Target, the N-terminal domain of a PadR transcription regulator from Haloferacaceae: MRDQAQWMNKASIPILELLDESGIALPGQSIALNLDRILTAAPSRATVYRALDPLEDHGLIEHVTGESKHYIITEKGQQFLAGELQADEL

Starting design, a 90-residue minibinder: PPPHRPMRVRIVVTTEIGGERVVVLEVDATVSSREAAGTVFDAAVDAVDDEDAIFEMVIDDGEHSRTVTAKPEEFSNRALKAYDELVALQ

The two are predicted to dock like this:
Amino acid sequence: MRDQAQWMNKASIPILELLDESGIALPGQSIALNLDRILTAAPSRATVYRALDPLEDHGLIEHVTGESKHYIITEKGQQFLAGELQADEL
Amino acid sequence: PPPHRPMRVRIVVTTEIGGERVVVLEVDATVSSREAAGTVFDAAVDAVDDEDAIFEMVIDDGEHSRTVTAKPEEFSNRALKAYDELVALQ
């Protein structure tokens, strides 16, 4: 059972789940592409992109350095997905 | 929410094809609410599936203007910030 933080949109938790399950760093366009391939009612690219800054600002994802941003889930993001952190603790 | 003075949104999206900078999308819209503005910005992002695209926007309310130059992943958030700045000046 996972409550959504007030600053999240409908892509926020799916992004975290994808990054957690894949275990690799992905750029935003690849995140959006992969969500579109695996979800029946996937969020649009714009909705995915809107979610990335708040997820990073709240420490649930981080980017690795390079010419384009690639994102990975953090330990905090994994704790949230596991129910070890509540939505109101973010 | 109360309407504001209509704002004119002009977006030009370019990408590089064969070493040439090519226009791939142009939007010219009038918006009277944050929801309408966000819809226009998101639609532009969703219309161009090219991570190398550059979005250039001018938004103006007849007295003030803001310009935004951004990659697809940043555009909607940056454009909404510019919108909010213009609303604050009214």
């Amino acid at each position: 059972m996972r409550d959504q933080a007030q600053w999240m949109n409908k892509a926020s938790i799916p992004i975290l789940e994808l990054l957690d399950e894949s275990g690799i760093a992905l750029p935003g366009q690849s995140i959006a592409l992969n969500l579109d391939r695996i979800l029946t009612a996937a969020p649009s690219r714009a909705t995915v992109y809107r979610a990335l800054d708040p997820l990073e600002d709240h420490g649930l994802i981080e980017h690795v350095t390079g010419e384009s941003k690639h994102y990975i889930i953090t330990e905090k993001g994994q704790q949230f997905l596991a129910g070890e952190l509540q939505a109101d603790e973010l | 929410p109360p309407p504001h003075r209509p704002m004119r949104v002009r977006i030009v999206v370019t990408t590089e094809i064969g070493g040439e900078r090519v226009v791939v999308l142009e939007v010219d819209a009038t918006v009277s609410s944050r929801e309408a503005a966000g819809t226009v910005f998101d639609a532009a992002v969703d219309a161009v599936d090219d991570e190398d695209a550059i979005f250039e926007m001018v938004i103006d309310d007849g007295e003030h203007s803001r310009t935004v130059t951004a990659k697809p992943e940043e555009f909607s958030n940056r454009a909404l910030k510019a919108y909010d700045e213009l609303v604050a000046l009214q």

The site centres on a helical stretch of the target carrying R45, A46, Y49, R50, L52, D53 and P54. Around it lie S44 in a loop, G28 and Q29 in another helix, and H63 and Y71 in strands. The binder meets it with two helices and the loop following the first. All structures and changes in binding here are computed, not measured. Edits always refer to the binder, and the incumbent is the best design so far.

The first mutant, G38K with V48Q and D49Y, comes out far behind the starting design in the prediction. Binder D49 had formed a salt bridge with target R45, the backbone of binder V48 had hydrogen-bonded to the same arginine, and binder G38 had grazed target R50. The mutant cannot be placed reliably. Lost charge pairing and a lysine near an arginine are both possible causes.

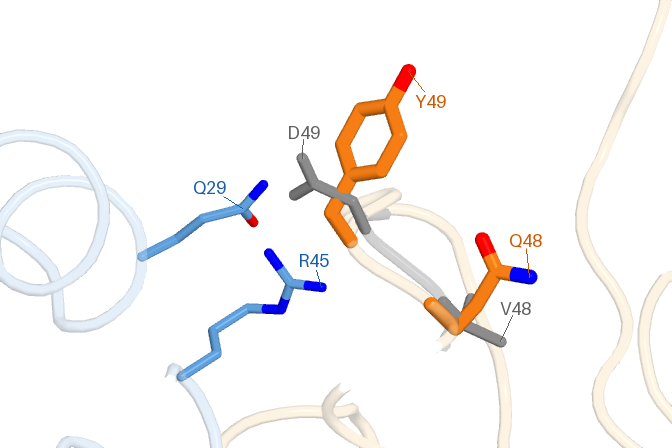
D49Y and V48Q beside target Q29 and R45, with old side chains in gray, new ones in orange and target residues in blue. These views use one predicted model apiece and draw its polar contacts as dashes; the text counts only contacts that most of the models share.

D49L with Y83H outperforms the starting design in silico and becomes the incumbent. Leucine still lies against target R45 but cannot pair with its charge. Binder E51 takes over that salt bridge, and also packs against and hydrogen-bonds to target Y49. Hydrogen bonds from the binder D46 backbone to target R45 and from binder E73 to the target Q29 backbone disappear. Position 83 has no stable contact either way, so the rearranged loop is the likelier source of the gain.

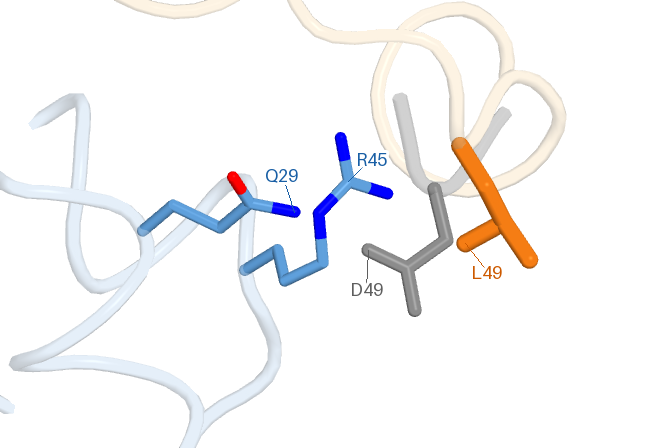
D49L with target Q29 and R45.

Combining D46Y, V48D and E51I is predicted to be severely damaging, and no dependable complex emerges. Binder D46 had hydrogen-bonded to target S44 and the backbone of target R45 and A46. This resembles helix capping, in which a carboxylate accepts bonds from exposed amides at the start of a helix. Tyrosine is poorly shaped for that, and isoleucine cannot keep binder E51's salt bridge.

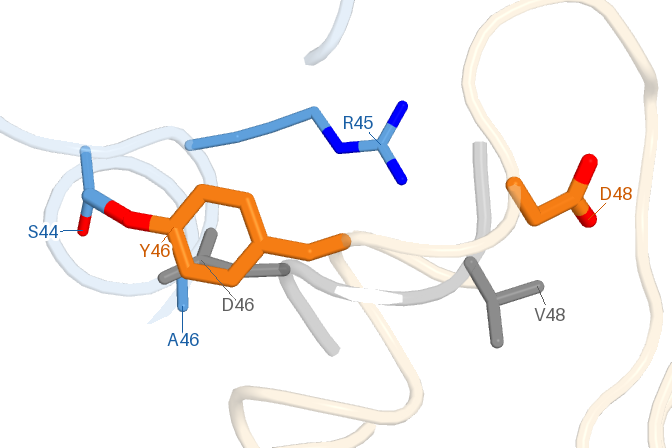
D46Y and V48D near target S44, R45 and A46.

With D52E and E74R, the mutant comes out ahead in the prediction, and both edits are kept. Neither original residue had a lasting target contact. Now binder E52 forms a salt bridge with target K69, and binder R74 forms one with target D53. Longer reach at 52 and reversed charge at 74 plausibly help, though their shares cannot be separated.

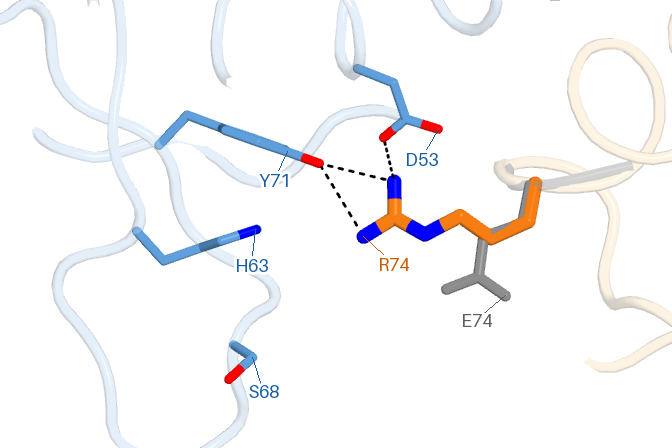
E74R with target D53, H63, S68 and Y71.

E26Q plus V87I underperforms the incumbent in silico. Neither position holds a contact with the target before or after. Binder R74 does end up near target K69, and repulsion between these positive charges may contribute, but the link to the edits is unclear.

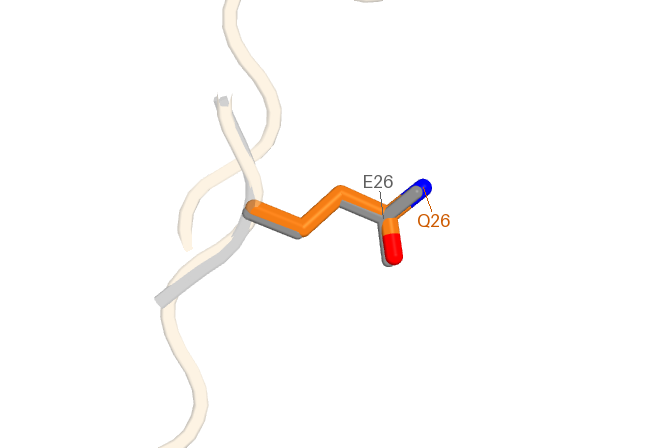
E26Q, with no target residue close enough to draw.

The pair D42S and L80D falls far behind in the prediction, leaving the binding mode uncertain. Binder D42 had rested on target A46 and formed a salt bridge with target R50, while binder L80 packed against that arginine. Serine removes the charge and aspartate removes the hydrophobic surface. An acid at 80 evidently does not make up for these changes.

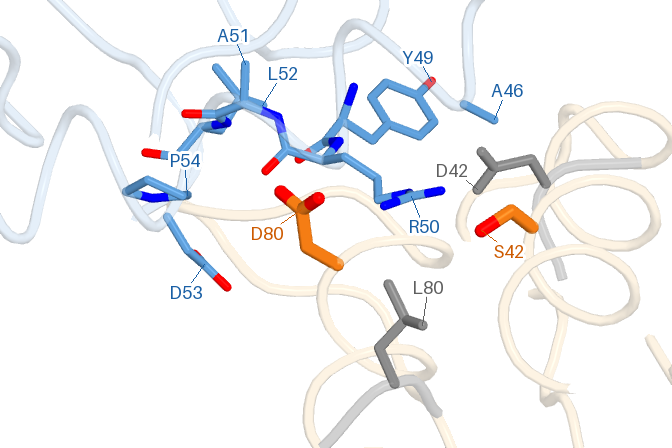
D42S and L80D laid onto the earlier pose, near target A46, Y49, R50 and D53.

R74W with N77Y underperforms badly in silico, with no trustworthy placement. Binder R74 had paired with target D53, and binder N77 had hydrogen-bonded to the target R50 backbone. Tryptophan cannot form the salt bridge, and tyrosine is much longer than asparagine, so the rings may crowd the interface as well as remove polar contacts.

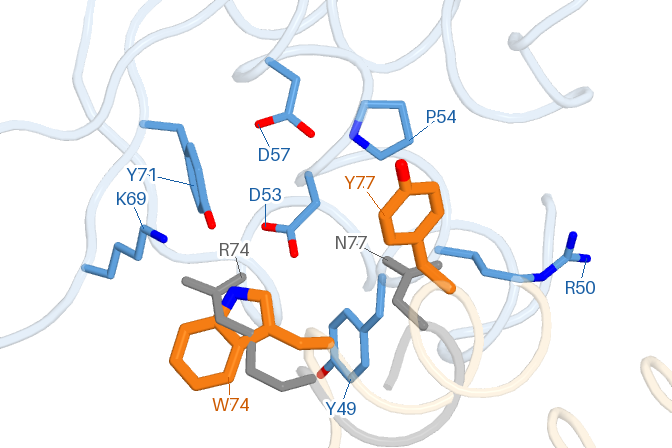
N77Y and R74W near target Y49, R50, D53 and K69.

For D42Y, V48D and E73S together, the predicted damage is heavy and the complex is unresolved. In the incumbent, binder E73 packs against target Y49 and L52 and hydrogen-bonds to target Y71. Serine is probably too short for this, while tyrosine at 42 gives up the salt bridge to target R50.

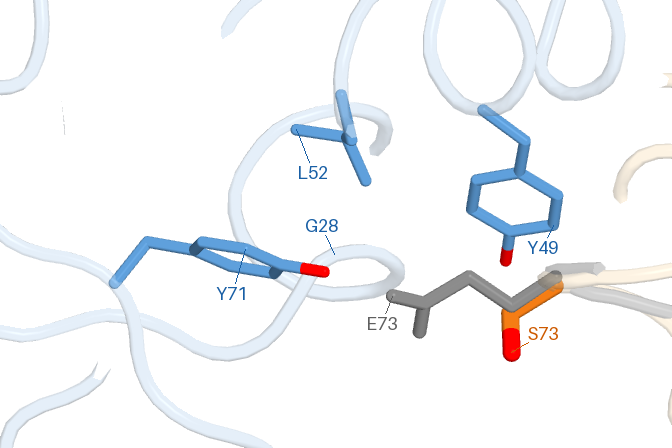
E73S laid onto the earlier pose, with target G28, Y49, L52 and Y71.

E73D and L80V put the mutant far behind in the prediction. It still docks, which shows what shortening these side chains does. Binder D73 keeps target Y49 but loses L52 and Y71, and binder V80 only brushes target R50. Binder N77 moves its hydrogen bond from the backbone of target R50 to that of Y49 and settles against target D53. Both edits preserve chemical character, which suggests that reach matters.

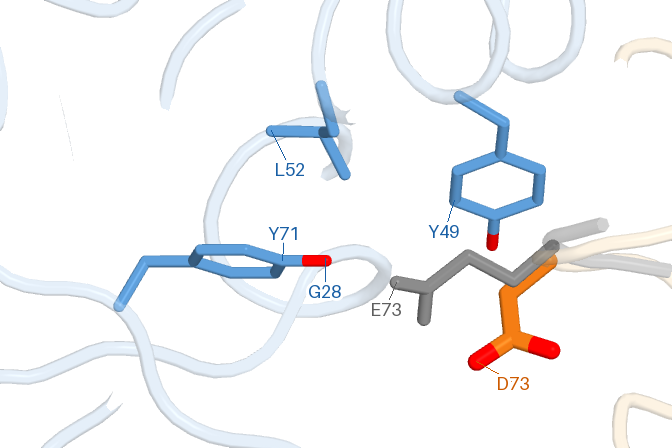
E73D with target G28, Y49, L52 and Y71.

The triple mutant G38F, D46Q and E73V is predicted to be highly damaging and yields no credible complex. Glutamine at 46 is longer and uncharged, probably a poorer partner for target S44 and the neighbouring backbone. Valine at 73 cannot hydrogen-bond to target Y71, and phenylalanine adds bulk where glycine skimmed target R50.

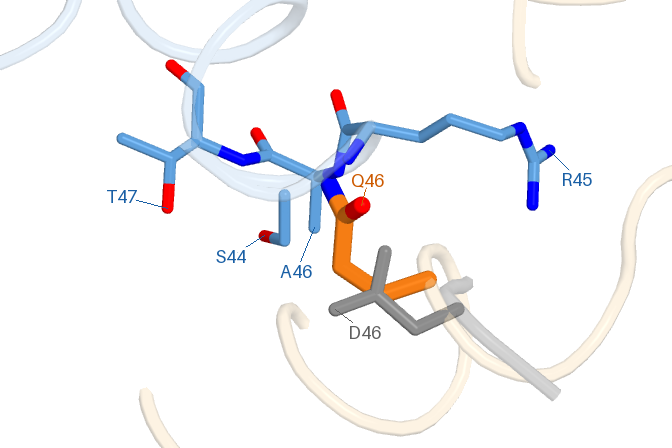
D46Q laid onto the earlier pose, with target S44, R45, A46 and T47.

D42E with D46E also underperforms by a wide margin in silico, and the binder finds no settled position. Both charges are retained, and each side chain grows by just one methylene. The inference is that at least one of these positions needs aspartate's exact geometry, either to pair with target R50 or to bond with target S44 and the adjacent backbone.

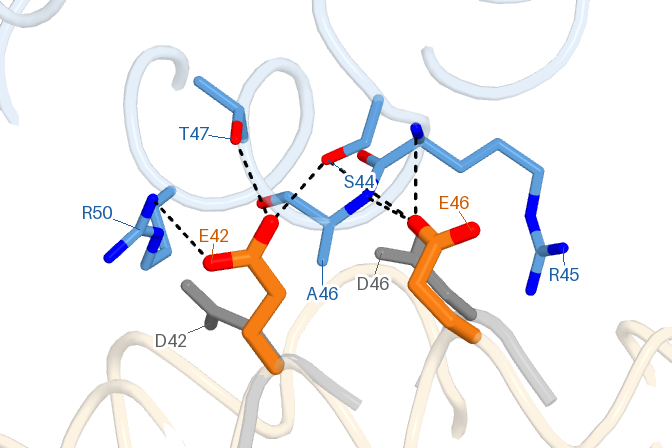
D46E and D42E near target S44, R45, A46 and R50.

Replacing two glutamates, through E51Q and E73L, leaves the mutant far behind in the prediction. Binder Q51 still packs on target Q29 and Y49 and hydrogen-bonds to Y49, but the salt bridge to target R45 is gone. Binder L73 touches target Y49 while losing L52 and Y71. The binder D46 backbone regains its bond to target R45, apparently too little compensation for the lost contacts.

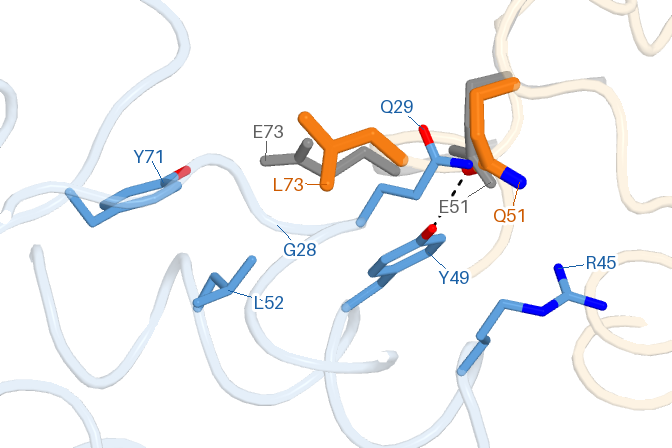
E51Q and E73L with target Q29, R45, Y49, L52 and Y71.

V45A plus L49E is predicted to be very damaging, with no reliable docking. Binder V45 had packed on target A46 and Y49 while its backbone bonded to target R45. Alanine could keep that backbone bond but offers less packing surface. Binder L49 only skims target Q29 and R45 in the incumbent, and restoring an acid there does not rescue the pair.

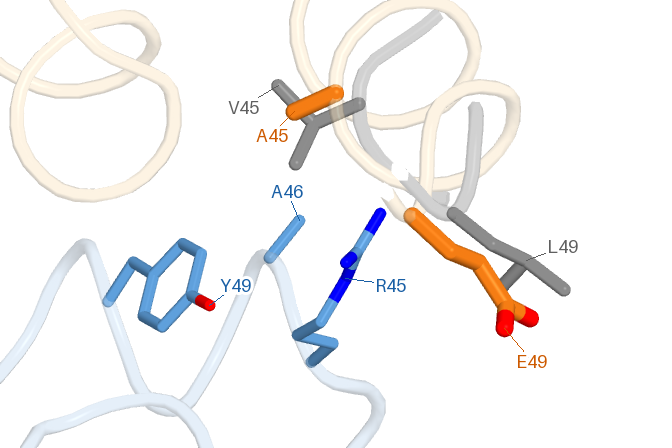
V45A and L49E near target R45, A46 and Y49.

In silico, E73R with L80V underperforms severely and has no well-defined pose. L80V still allowed docking when paired with E73D, so the arginine probably adds disruption. It puts a long, positive side chain where glutamate had fitted against target Y49, L52 and Y71, not far from target K69.

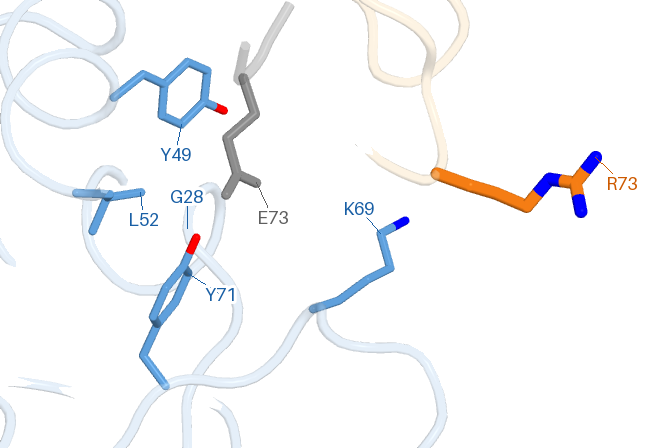
E73R laid onto the earlier pose, with target Y49, L52, K69 and Y71.

V45Q, V48W and E73F come out far behind in the prediction, without a convincing complex. Glutamine makes the contact with target A46 and Y49 polar, and phenylalanine forfeits the hydrogen bond to target Y71. Binder V48 had contacted target R45 through its backbone, so tryptophan there might act by distorting the loop.

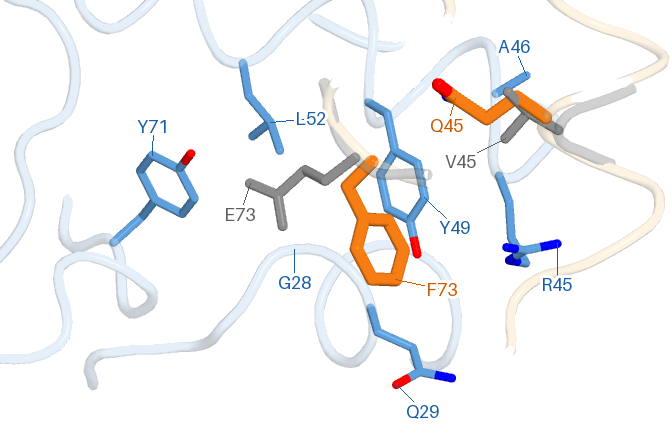
E73F and V45Q laid onto the earlier pose, near target A46, Y49, L52 and Y71.

P3E, K71G and K81D are together predicted to be advantageous, and this mutant becomes the incumbent. None of these positions engages the target before or after, so contacts do not explain the gain. A more negative binder might suit target R45 and R50, or glycine might relax its loop, but both ideas are conjecture.

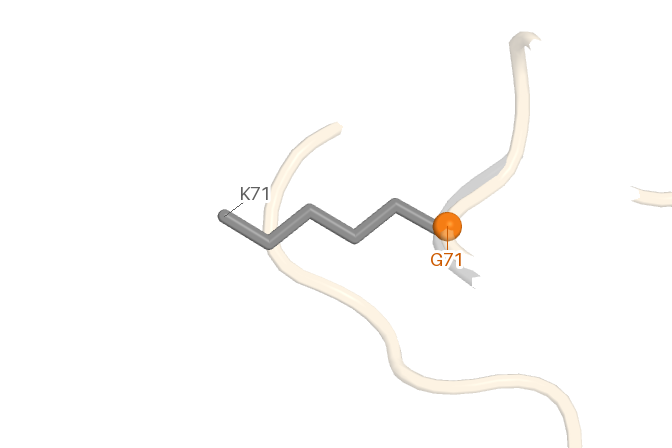
K71G, with no target residue close enough to draw.

D46G with S76L underperforms the new incumbent drastically in silico, and its placement is uncertain. Glycine removes the carboxylate that bonded to target S44 and the R45 and A46 backbone. Binder S76 had sat against target R50, where leucine may be too large.

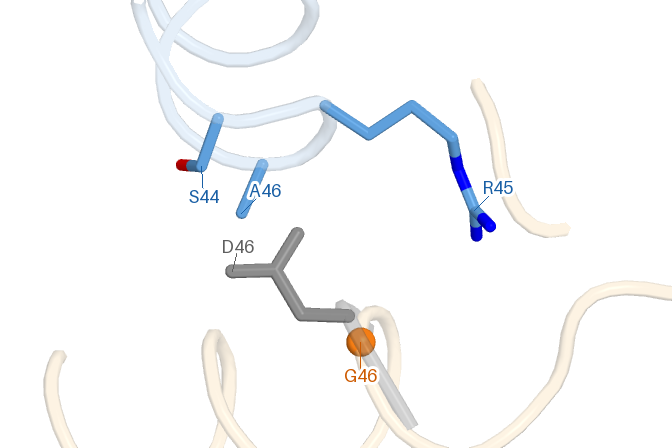
D46G with target S44, R45 and A46.

A29V with G38I comes out behind in the prediction and is not kept. Position 29 lies in a binder strand and makes no stable target contact in either form. The backbone of binder G38 hydrogen-bonds to target R50 in the incumbent, whereas I38 makes only glancing contact. The added side chain may obstruct the arginine's approach.

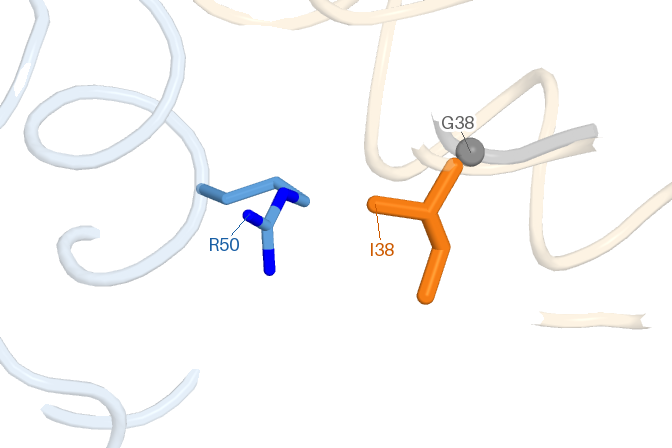
G38I with target R50.

The best design overall is therefore the incumbent carrying P3E, D49L, D52E, K71G, E74R, K81D and Y83H. It comes out far ahead of the start in the prediction, with a confidently modelled interface.

Final design: PPEHRPMRVRIVVTTEIGGERVVVLEVDATVSSREAAGTVFDAAVDAVLDEEAIFEMVIDDGEHSRTVTAGPERFSNRALDAHDELVALQ

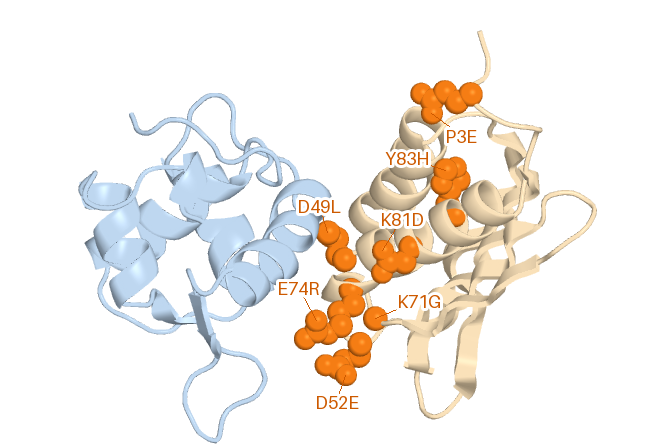
The final complex, with the target in pale blue, the binder in pale orange and side chains that differ from the start as orange spheres.

For this target, the predictions favor precisely sized acids around a small hydrophobic contact. On the binder's first helix, that means aspartate at 46 for target S44 and the R45 and A46 backbone, aspartate at 42 for target R50, valine at 45 against target A46 and Y49, and glycine at 38, leaving the backbone accessible to target R50. In the loop, they favor glutamate at 51 for target R45 and Y49, with the backbone of binder V48 also bonding to R45. Position 49 need not be charged.

On the second helix, they favor glutamate at 73, long enough to reach target Y49, L52 and Y71, and arginine at 74 opposite target D53. Binder S76 and L80 pack against target R50, while binder N77 bonds to its backbone. The computed results argue against neutralizing or resizing the acids at 42, 46, 51 and 73, trimming the side chains at 45 and 80, or adding bulk at 38, 76 and 77. Every mutant combined several edits, so these preferences for individual positions remain inferences.